# Reading a minibinder's interface with MoaE

The target is the molybdopterin biosynthesis protein MoaE from Thermoprotei.

Target sequence: MPYIRVGLTESIIDVDSIVNELIEHTKGLGGAIVSFIGYVKGIVDDHRVYELQYTAYQPYTEEVMEKIVVEEVRRNNLLGAIVIHRIGNLKPGDPTIYIFVSANTRKEAFKGASEILERIKHEAPIFKLEKRDDGEYWVIGDGRRVARRRAKNT

Starting minibinder: MEESEEEREEREREELRKFLRRALDAAQPMLAKLEKKGSSGGGSTKALIERLRFAIAKAERALNSGSPPPLDTYESLFKELFKLLTKIRQALQ

The predicted pose of the binder on its target:
Amino acid sequence: MPYIRVGLTESIIDVDSIVNELIEHTKGLGGAIVSFIGYVKGIVDDHRVYELQYTAYQPYTEEVMEKIVVEEVRRNNLLGAIVIHRIGNLKPGDPTIYIFVSANTRKEAFKGASEILERIKHEAPIFKLEKRDDGEYWVIGDGRRVARRRAKNT
Amino acid sequence: MEESEEEREEREREELRKFLRRALDAAQPMLAKLEKKGSSGGGSTKALIERLRFAIAKAERALNSGSPPPLDTYESLFKELFKLLTKIRQALQ
């Protein structure tokens, strides 16, 4: 019954198309759509970010994402969810992840969007390499940064 | 000053261990998929399978060791796993 779509793409997504797709499949039952759109930060820890590189492993990554979304849709009584993560090389300001949820109530929609985001960040095998003016860093889950190359110091 | 060099190194090691484990968890299903395909593949596919098996084994030993290795070991293991996973993704297309 709930409408669910997950995916990975190198392309920019047409947000209006996602909203229309979700409304079409939840028409008559919906009341709220909540979206989260992440985008590449230009400054992190006072350093200029040049690029983020997102790597994933299809179809395994998508299978993990779908399992997360199915579980959270059920747990939060969502009417539907569309979750798409971008992969490849992205520049500051580029969208990175699109999470759209539909629910009967706004409370369910906000909670569902938030929980899907947190689980994708911590559980999905999507690897984020952040290239800055002071080095390159793997970004882990909660935004912890671990140097790909140890900073030259001293 | 509150954090000693040893304390900082331990914190960094734990961060790297968690990151390496997630890469390892991605590697095992991809190895299984490559092994199924590899029975009909060429010699280069068999070489990738053996390299990935070796890299997985090294990562597991480092993660399960009672005597933790230097930080650079975790970084090197992740880099090797990541490189192999990239090649396998290309081979499975």
């Amino acid at each position: 019954m709930p409408y669910i779509r997950v995916g990975l793409t190198e392309s920019i997504i047409d947000v209006d198309s996602i909203v229309n797709e979700l409304i079409e499949h939840t028409k008559g039952l919906g009341g709220a759509i909540v979206s989260f759109i992440g985008y590449v930060k230009g400054i992190v820890d006072d350093h200029r970010v040049y690029e983020l590189q997102y790597t994933a492993y299809q179809p395994y990554t998508e299978e993990v994402m779908e399992k997360i979304v199915v579980e959270e849709v059920r747990r939060n009584n969502l009417l539907g969810a569309i979750v798409i993560h971008r992969i490849g090389n992205l520049k500051p300001g580029d969208p990175t992840i699109y999470i759209f949820v539909s629910a009967n109530t706004r409370k369910e929609a906000f909670k569902g969007a938030s929980e899907i985001l947190e689980r994708i960040k911590h559980e999905a095998p999507i690897f984020k390499l952040e290239k800055r003016d002071d080095g390159e860093y793997w970004v882990i889950g909660d935004g912890r940064r671990v140097a790909r190359r140890r900073a030259k110091n001293t | 000053m509150e954090e000693s060099e040893e304390e900082r190194e331990e914190r960094e090691r734990e961060e790297l261990r968690k990151f390496l484990r997630r890469a390892l968890d991605a590697a095992q299903p991809m190895l299984a998929k490559l092994e199924k395909k590899g029975s009909s593949g060429g010699g280069s596919t068999k070489a990738l399978i053996e390299r990935l098996r070796f890299a997985i084994a090294k990562a597991e030993r480092a993660l399960n060791s009672g005597s933790p290795p230097p930080l650079d070991t975790y970084e090197s293991l992740f880099k090797e796993l990541f490189k192999l996973l990239t090649k396998i993704r290309q081979a499975l297309q």

Every structure and every effect on binding described here is computed, not measured.

## Side chains along helices 1 and 3

What does L85->S do in the binder's helix 3?

Prediction: The calculation sees little difference, and the starting design remains the current lead. Serine touches the target's Y57, as leucine did. The binder also shifts, picking up contacts with target residues P125, V139 and V146, which may offset the smaller side chain.

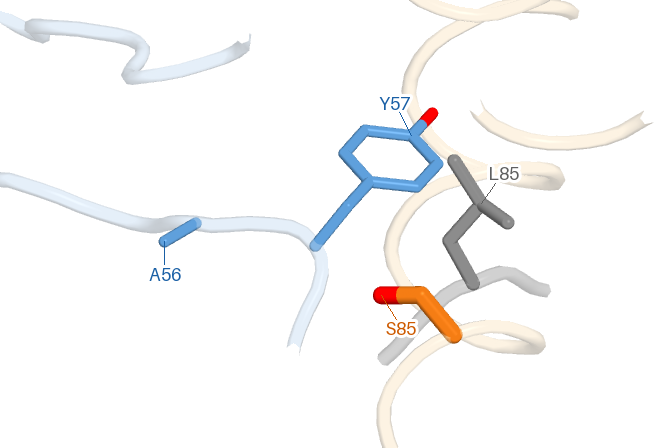
L85->S beside target A56 and Y57, with the old side chain in gray, the new one in orange and target residues in blue. Each close-up shows one of several predicted models, with close polar atoms joined by dashes; a bond that most other predictions lack is treated as absent in the text.

How does F19->S fare in helix 1?

Prediction: This variant is predicted to bind more weakly. The binder's F19 rests against a hydrophobic patch formed by target F127, W138 and I140. With serine, no reliable pose emerges, probably because a small polar group cannot cover that surface.

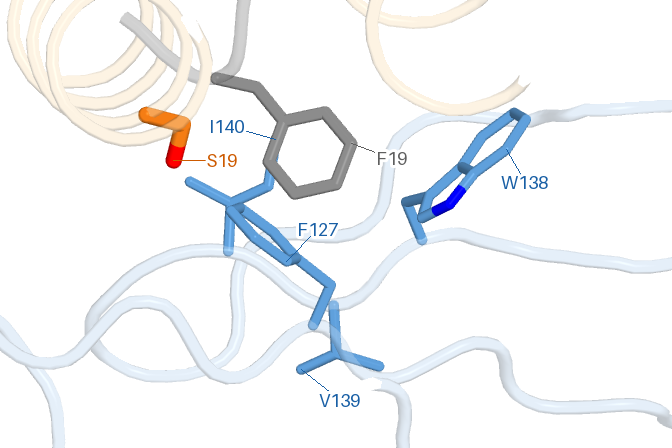
F19->S with target F127, W138, V139 and I140.

What about K33->V, farther along the same helix?

Prediction: It comes out behind. The lysine only grazes target P59, yet the valine variant has no dependable placement. So faint a contact does not explain the result, though valine's poor fit to helices could contribute.

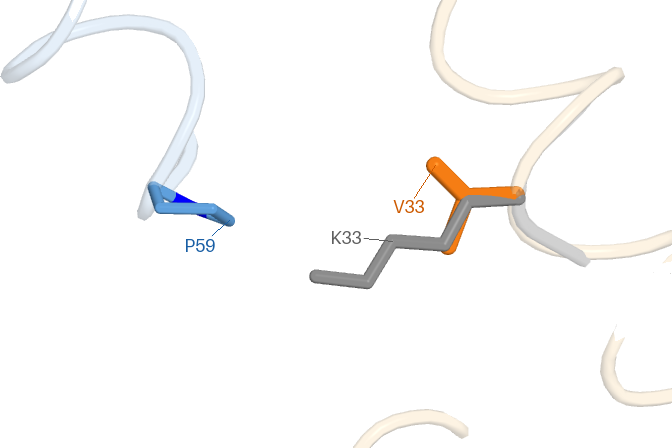
K33->V laid onto the earlier design's pose, near target P59.

Does K79->A in helix 3 change anything?

Prediction: The two designs come out about level. Neither lysine nor alanine makes a lasting contact with the target, so the lysine seems to contribute little.

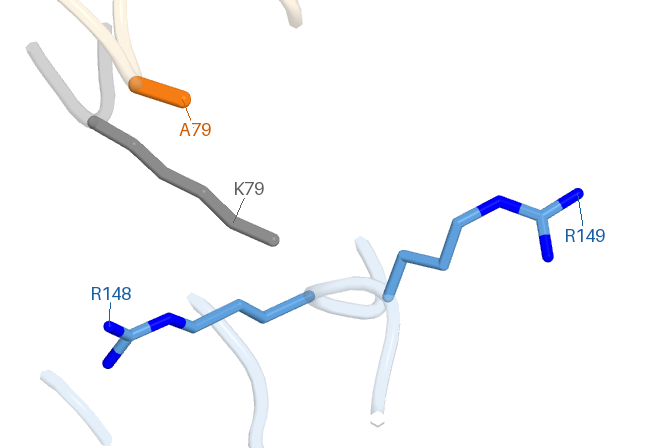
K79->A with target R148 and R149.

What happens with L85->R?

Prediction: The calculation disfavors it. Leucine lies against target Y57, whereas arginine leaves the binding pose uncertain. Since serine was tolerated, losing leucine is unlikely to be the whole story. A long, charged side chain may be hard to accommodate here.

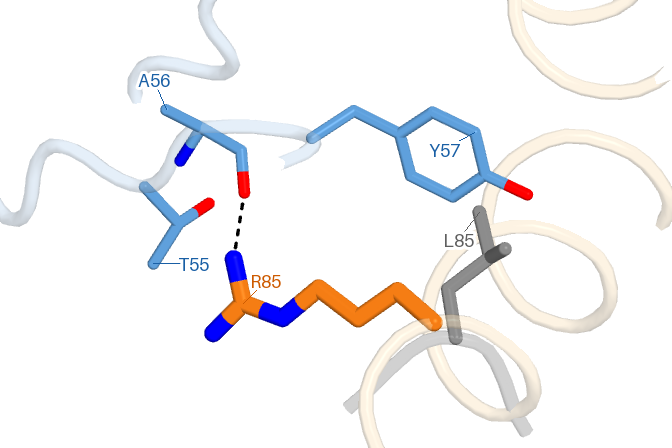
L85->R with target T55, A56 and Y57.

How does a charge reversal in helix 3, E75->K, turn out?

Prediction: The mutation is predicted to weaken binding. E75 has no consistent target partner in the starting design, but with lysine the complex cannot be modelled with confidence. The target's R148, R149 and R150 are nearby and could repel an added positive charge.

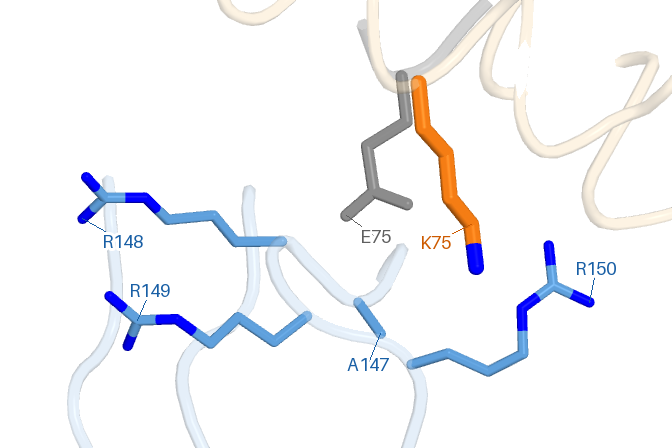
E75->K laid onto the earlier design's pose, with target A147, R148, R149 and R150.

Back in helix 1, what does R22->V do?

Prediction: The variant falls behind the current lead. The binder's R22 hydrogen-bonds to the backbone of target K121 and lies against F127. Valine has neither the reach nor the side-chain hydrogen-bond donors, which plausibly explains why no convincing pose is found.

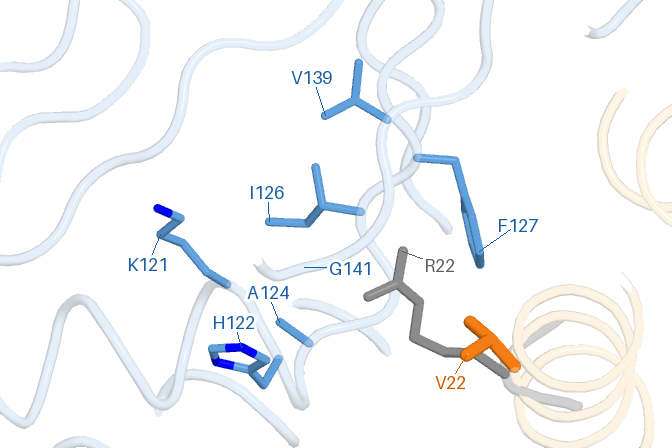
R22->V laid onto the earlier design's pose, with target residues including K121, A124, I126 and F127.

And E75->H?

Prediction: It is strongly disfavored, and the binder's placement becomes unreliable. The glutamate had no stable contact to lose, so direct contacts offer no explanation. Histidine, like lysine, removes a negative charge near the target's arginines, and that may be part of the cost.

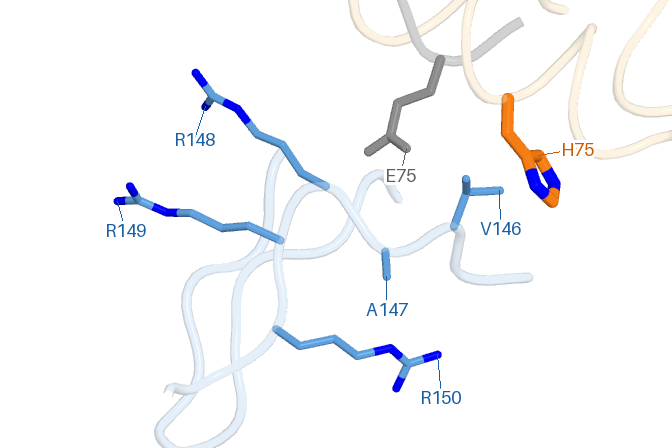
E75->H with the target stretch from V146 to R150.

What is the effect of F19->V?

Prediction: Binding is predicted to be much weaker. Valine keeps the binder position hydrophobic, yet gives no trustworthy pose to replace phenylalanine's fit against target F127, W138 and I140. Taken with the serine variant, this suggests that the patch needs a large side chain, perhaps specifically a ring.

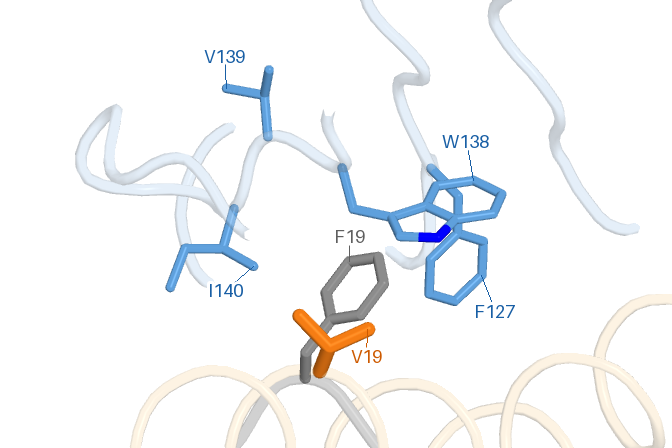
F19->V with target F127, W138, V139 and I140.

## Helix 3 and the target's C-terminal region

How does K79->E compare?

Prediction: It comes out far ahead and becomes the current lead. Where lysine had no regular partner, glutamate forms a salt bridge with target R148, and both hydrogen-bonds to and lies against W138. Alanine made little difference, so the gain probably comes from these new interactions more than from removing a positive charge.

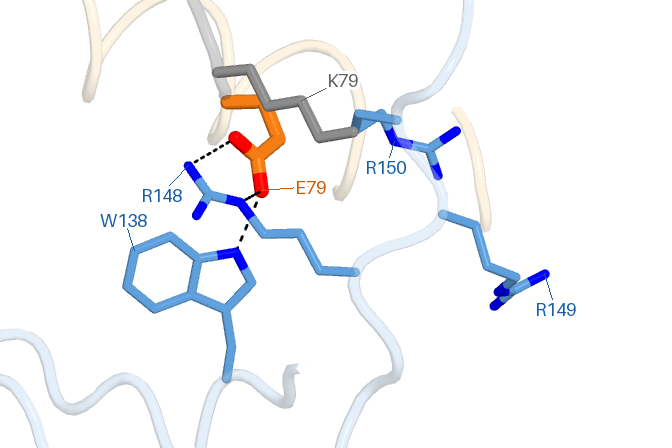
K79->E with target W138, R148, R149 and R150.

With that mutation carried forward, what does E79->Y do?

Prediction: The calculation puts it far behind the current lead. Glutamate's links to target W138 and R148 give way to a complex with no well-defined pose. Tyrosine can hydrogen-bond, but it is bulky and uncharged, so it cannot supply the salt bridge that this spot appears to favor.

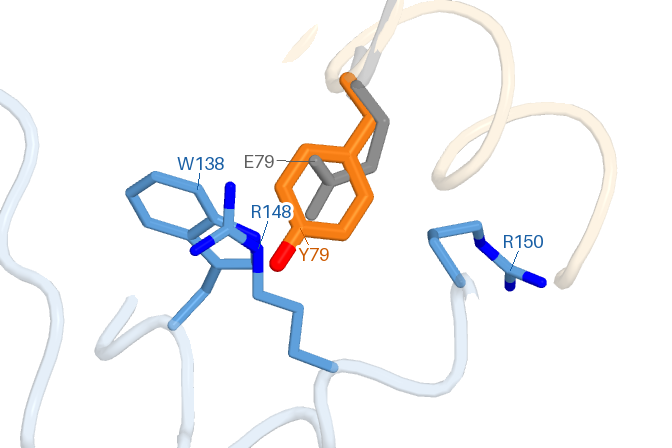
E79->Y laid onto the earlier design's pose, with target W138, R148 and R150.

What about the neighboring mutation F78->W?

Prediction: This variant is predicted to bind more weakly. Tryptophan meets target F127 and W138 just as phenylalanine does, but the binder moves. Its E12 and E15 lose their salt bridges to target R144, while E12 pairs with R149 instead. The larger ring may keep its local contacts at the expense of helix 1's fit.

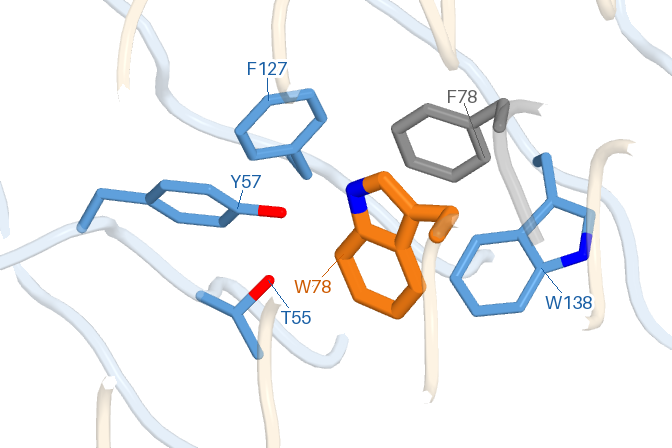
F78->W with target T55, Y57, F127 and W138.

How does E75->D fare?

Prediction: It is heavily disfavored. In the current lead, the binder's E75 touches target V146 and forms a salt bridge with R149. Aspartate instead hydrogen-bonds to W138 and the backbone of R149 and R150, and lies against R148 and R149. Elsewhere, binder E12 trades target R144 for R149, and binder M30 loses Y60. Charge alone is evidently not enough, and glutamate's extra length may matter too.

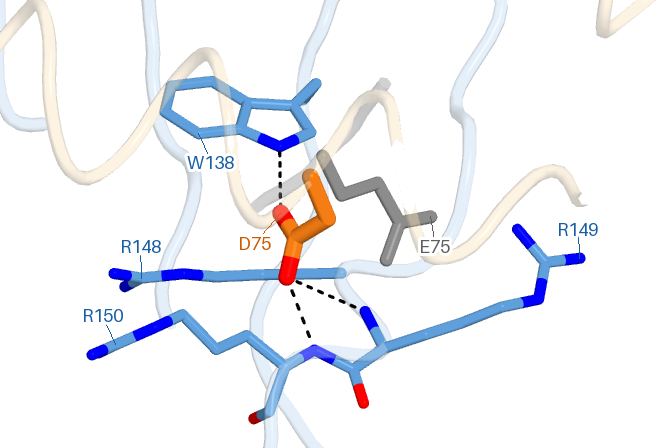
E75->D with the old binder laid onto the new pose, showing target W138, R148, R149 and R150.

## Helix 3 and the region around target Y57

What does L85->V do?

Prediction: The variant lands far behind. Valine touches target Y57 as leucine does, so that contact does not explain the drop. Farther away, binder E12 loses target R144 and binder R22 loses E123, though new contacts form with I140 and Y60. Smaller serine was tolerated in the starting design, so valine's branching next to the backbone is a likelier cause than its size.

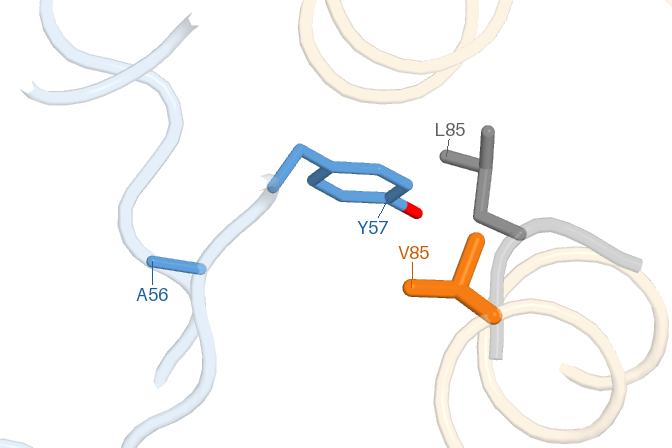
L85->V with target A56 and Y57.

What happens with F78->P?

Prediction: The mutation is predicted to weaken binding sharply. Phenylalanine's packing against target F127 and W138 disappears, replaced by a backbone hydrogen bond to Y57 in a shifted pose. Binder R22 loses its bond to target K121, and binder E12 leaves R144. New salt bridges to target R149 and E63 apparently cannot compensate. Proline removes the aromatic ring and probably distorts the helix as well.

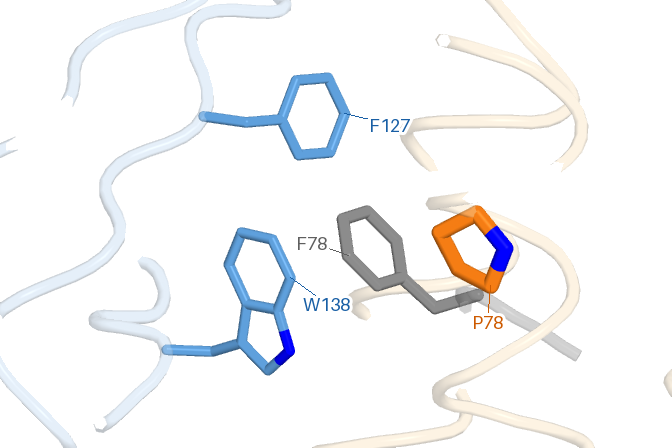
F78->P with target F127 and W138.

Near the end of helix 3, how does R89->Q turn out?

Prediction: It is predicted to bind much more tightly, and takes over as the current lead. Like arginine, glutamine hydrogen-bonds to the backbone of target A56 and rests on Y57, but it also bonds to the backbone of Q58. Its amide can both donate and accept hydrogen bonds, which may suit this loop. Binder F82 also gains contact with target F127 and a backbone hydrogen bond with Y57, while binder E12 adds one with R144.

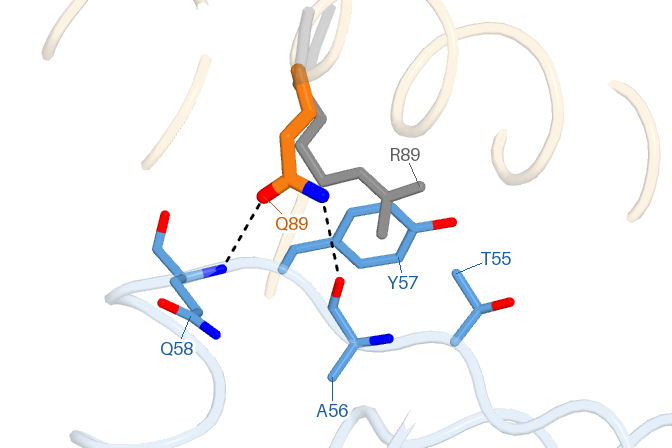
R89->Q with target T55, A56, Y57 and Q58.

## Position 79 and the target's arginines

With Q89 in place, what does E79->Q do?

Prediction: The calculation disfavors it. Glutamine has nearly glutamate's shape but no charge. It gives up the salt bridge to target R148 and the contacts with W138, turning to R149 and its backbone instead. Binder S76 also bonds to R149, but binder E12 and R22 lose backbone hydrogen bonds with target R144 and I126. The comparison suggests that the negative charge itself matters here.

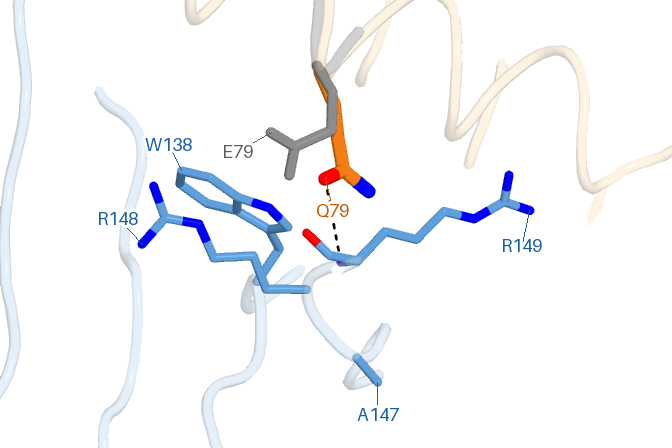
E79->Q with target W138, A147, R148 and R149.

## What this target wants

The best design overall carries K79->E and R89->Q. It comes out far ahead of the starting design in the prediction, with a confidently modelled interface.

Final minibinder: MEESEEEREEREREELRKFLRRALDAAQPMLAKLEKKGSSGGGSTKALIERLRFAIAKAERALNSGSPPPLDTYESLFEELFKLLTKIQQALQ

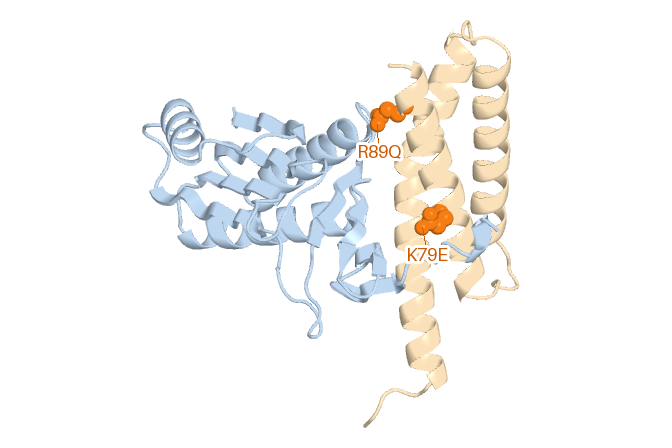
The whole final complex, with the target in pale blue, the binder in pale orange and the side chains that differ from the start as orange spheres.

The predictions favor an aromatic center, with binder F19 on target F127, W138 and I140, and binder F78 on F127 and W138. Smaller residues at 19 are disfavored, as are tryptophan and proline at 78. Binder F82 covers the same patch, although it was never varied.

Around that center, the calculation favors polar side chains with the right reach. On the binder, these are arginine at 22 for the target backbone at K121, A124 and I126, glutamine at 89 for the backbone of A56 and Q58, and glutamate at 79 for W138 and R148. Glutamate is also preferred at 75, over lysine, histidine and even aspartate. Binder E12 and E15, both untested, pair with target R144.

Beside target Y57, the predictions support leucine at binder position 85, with serine tolerated in the starting design. They argue against arginine or valine there, and against valine at 22 or 33. Around the target's arginines, they favor well-placed glutamates and disfavor trading them for neutral or positive side chains.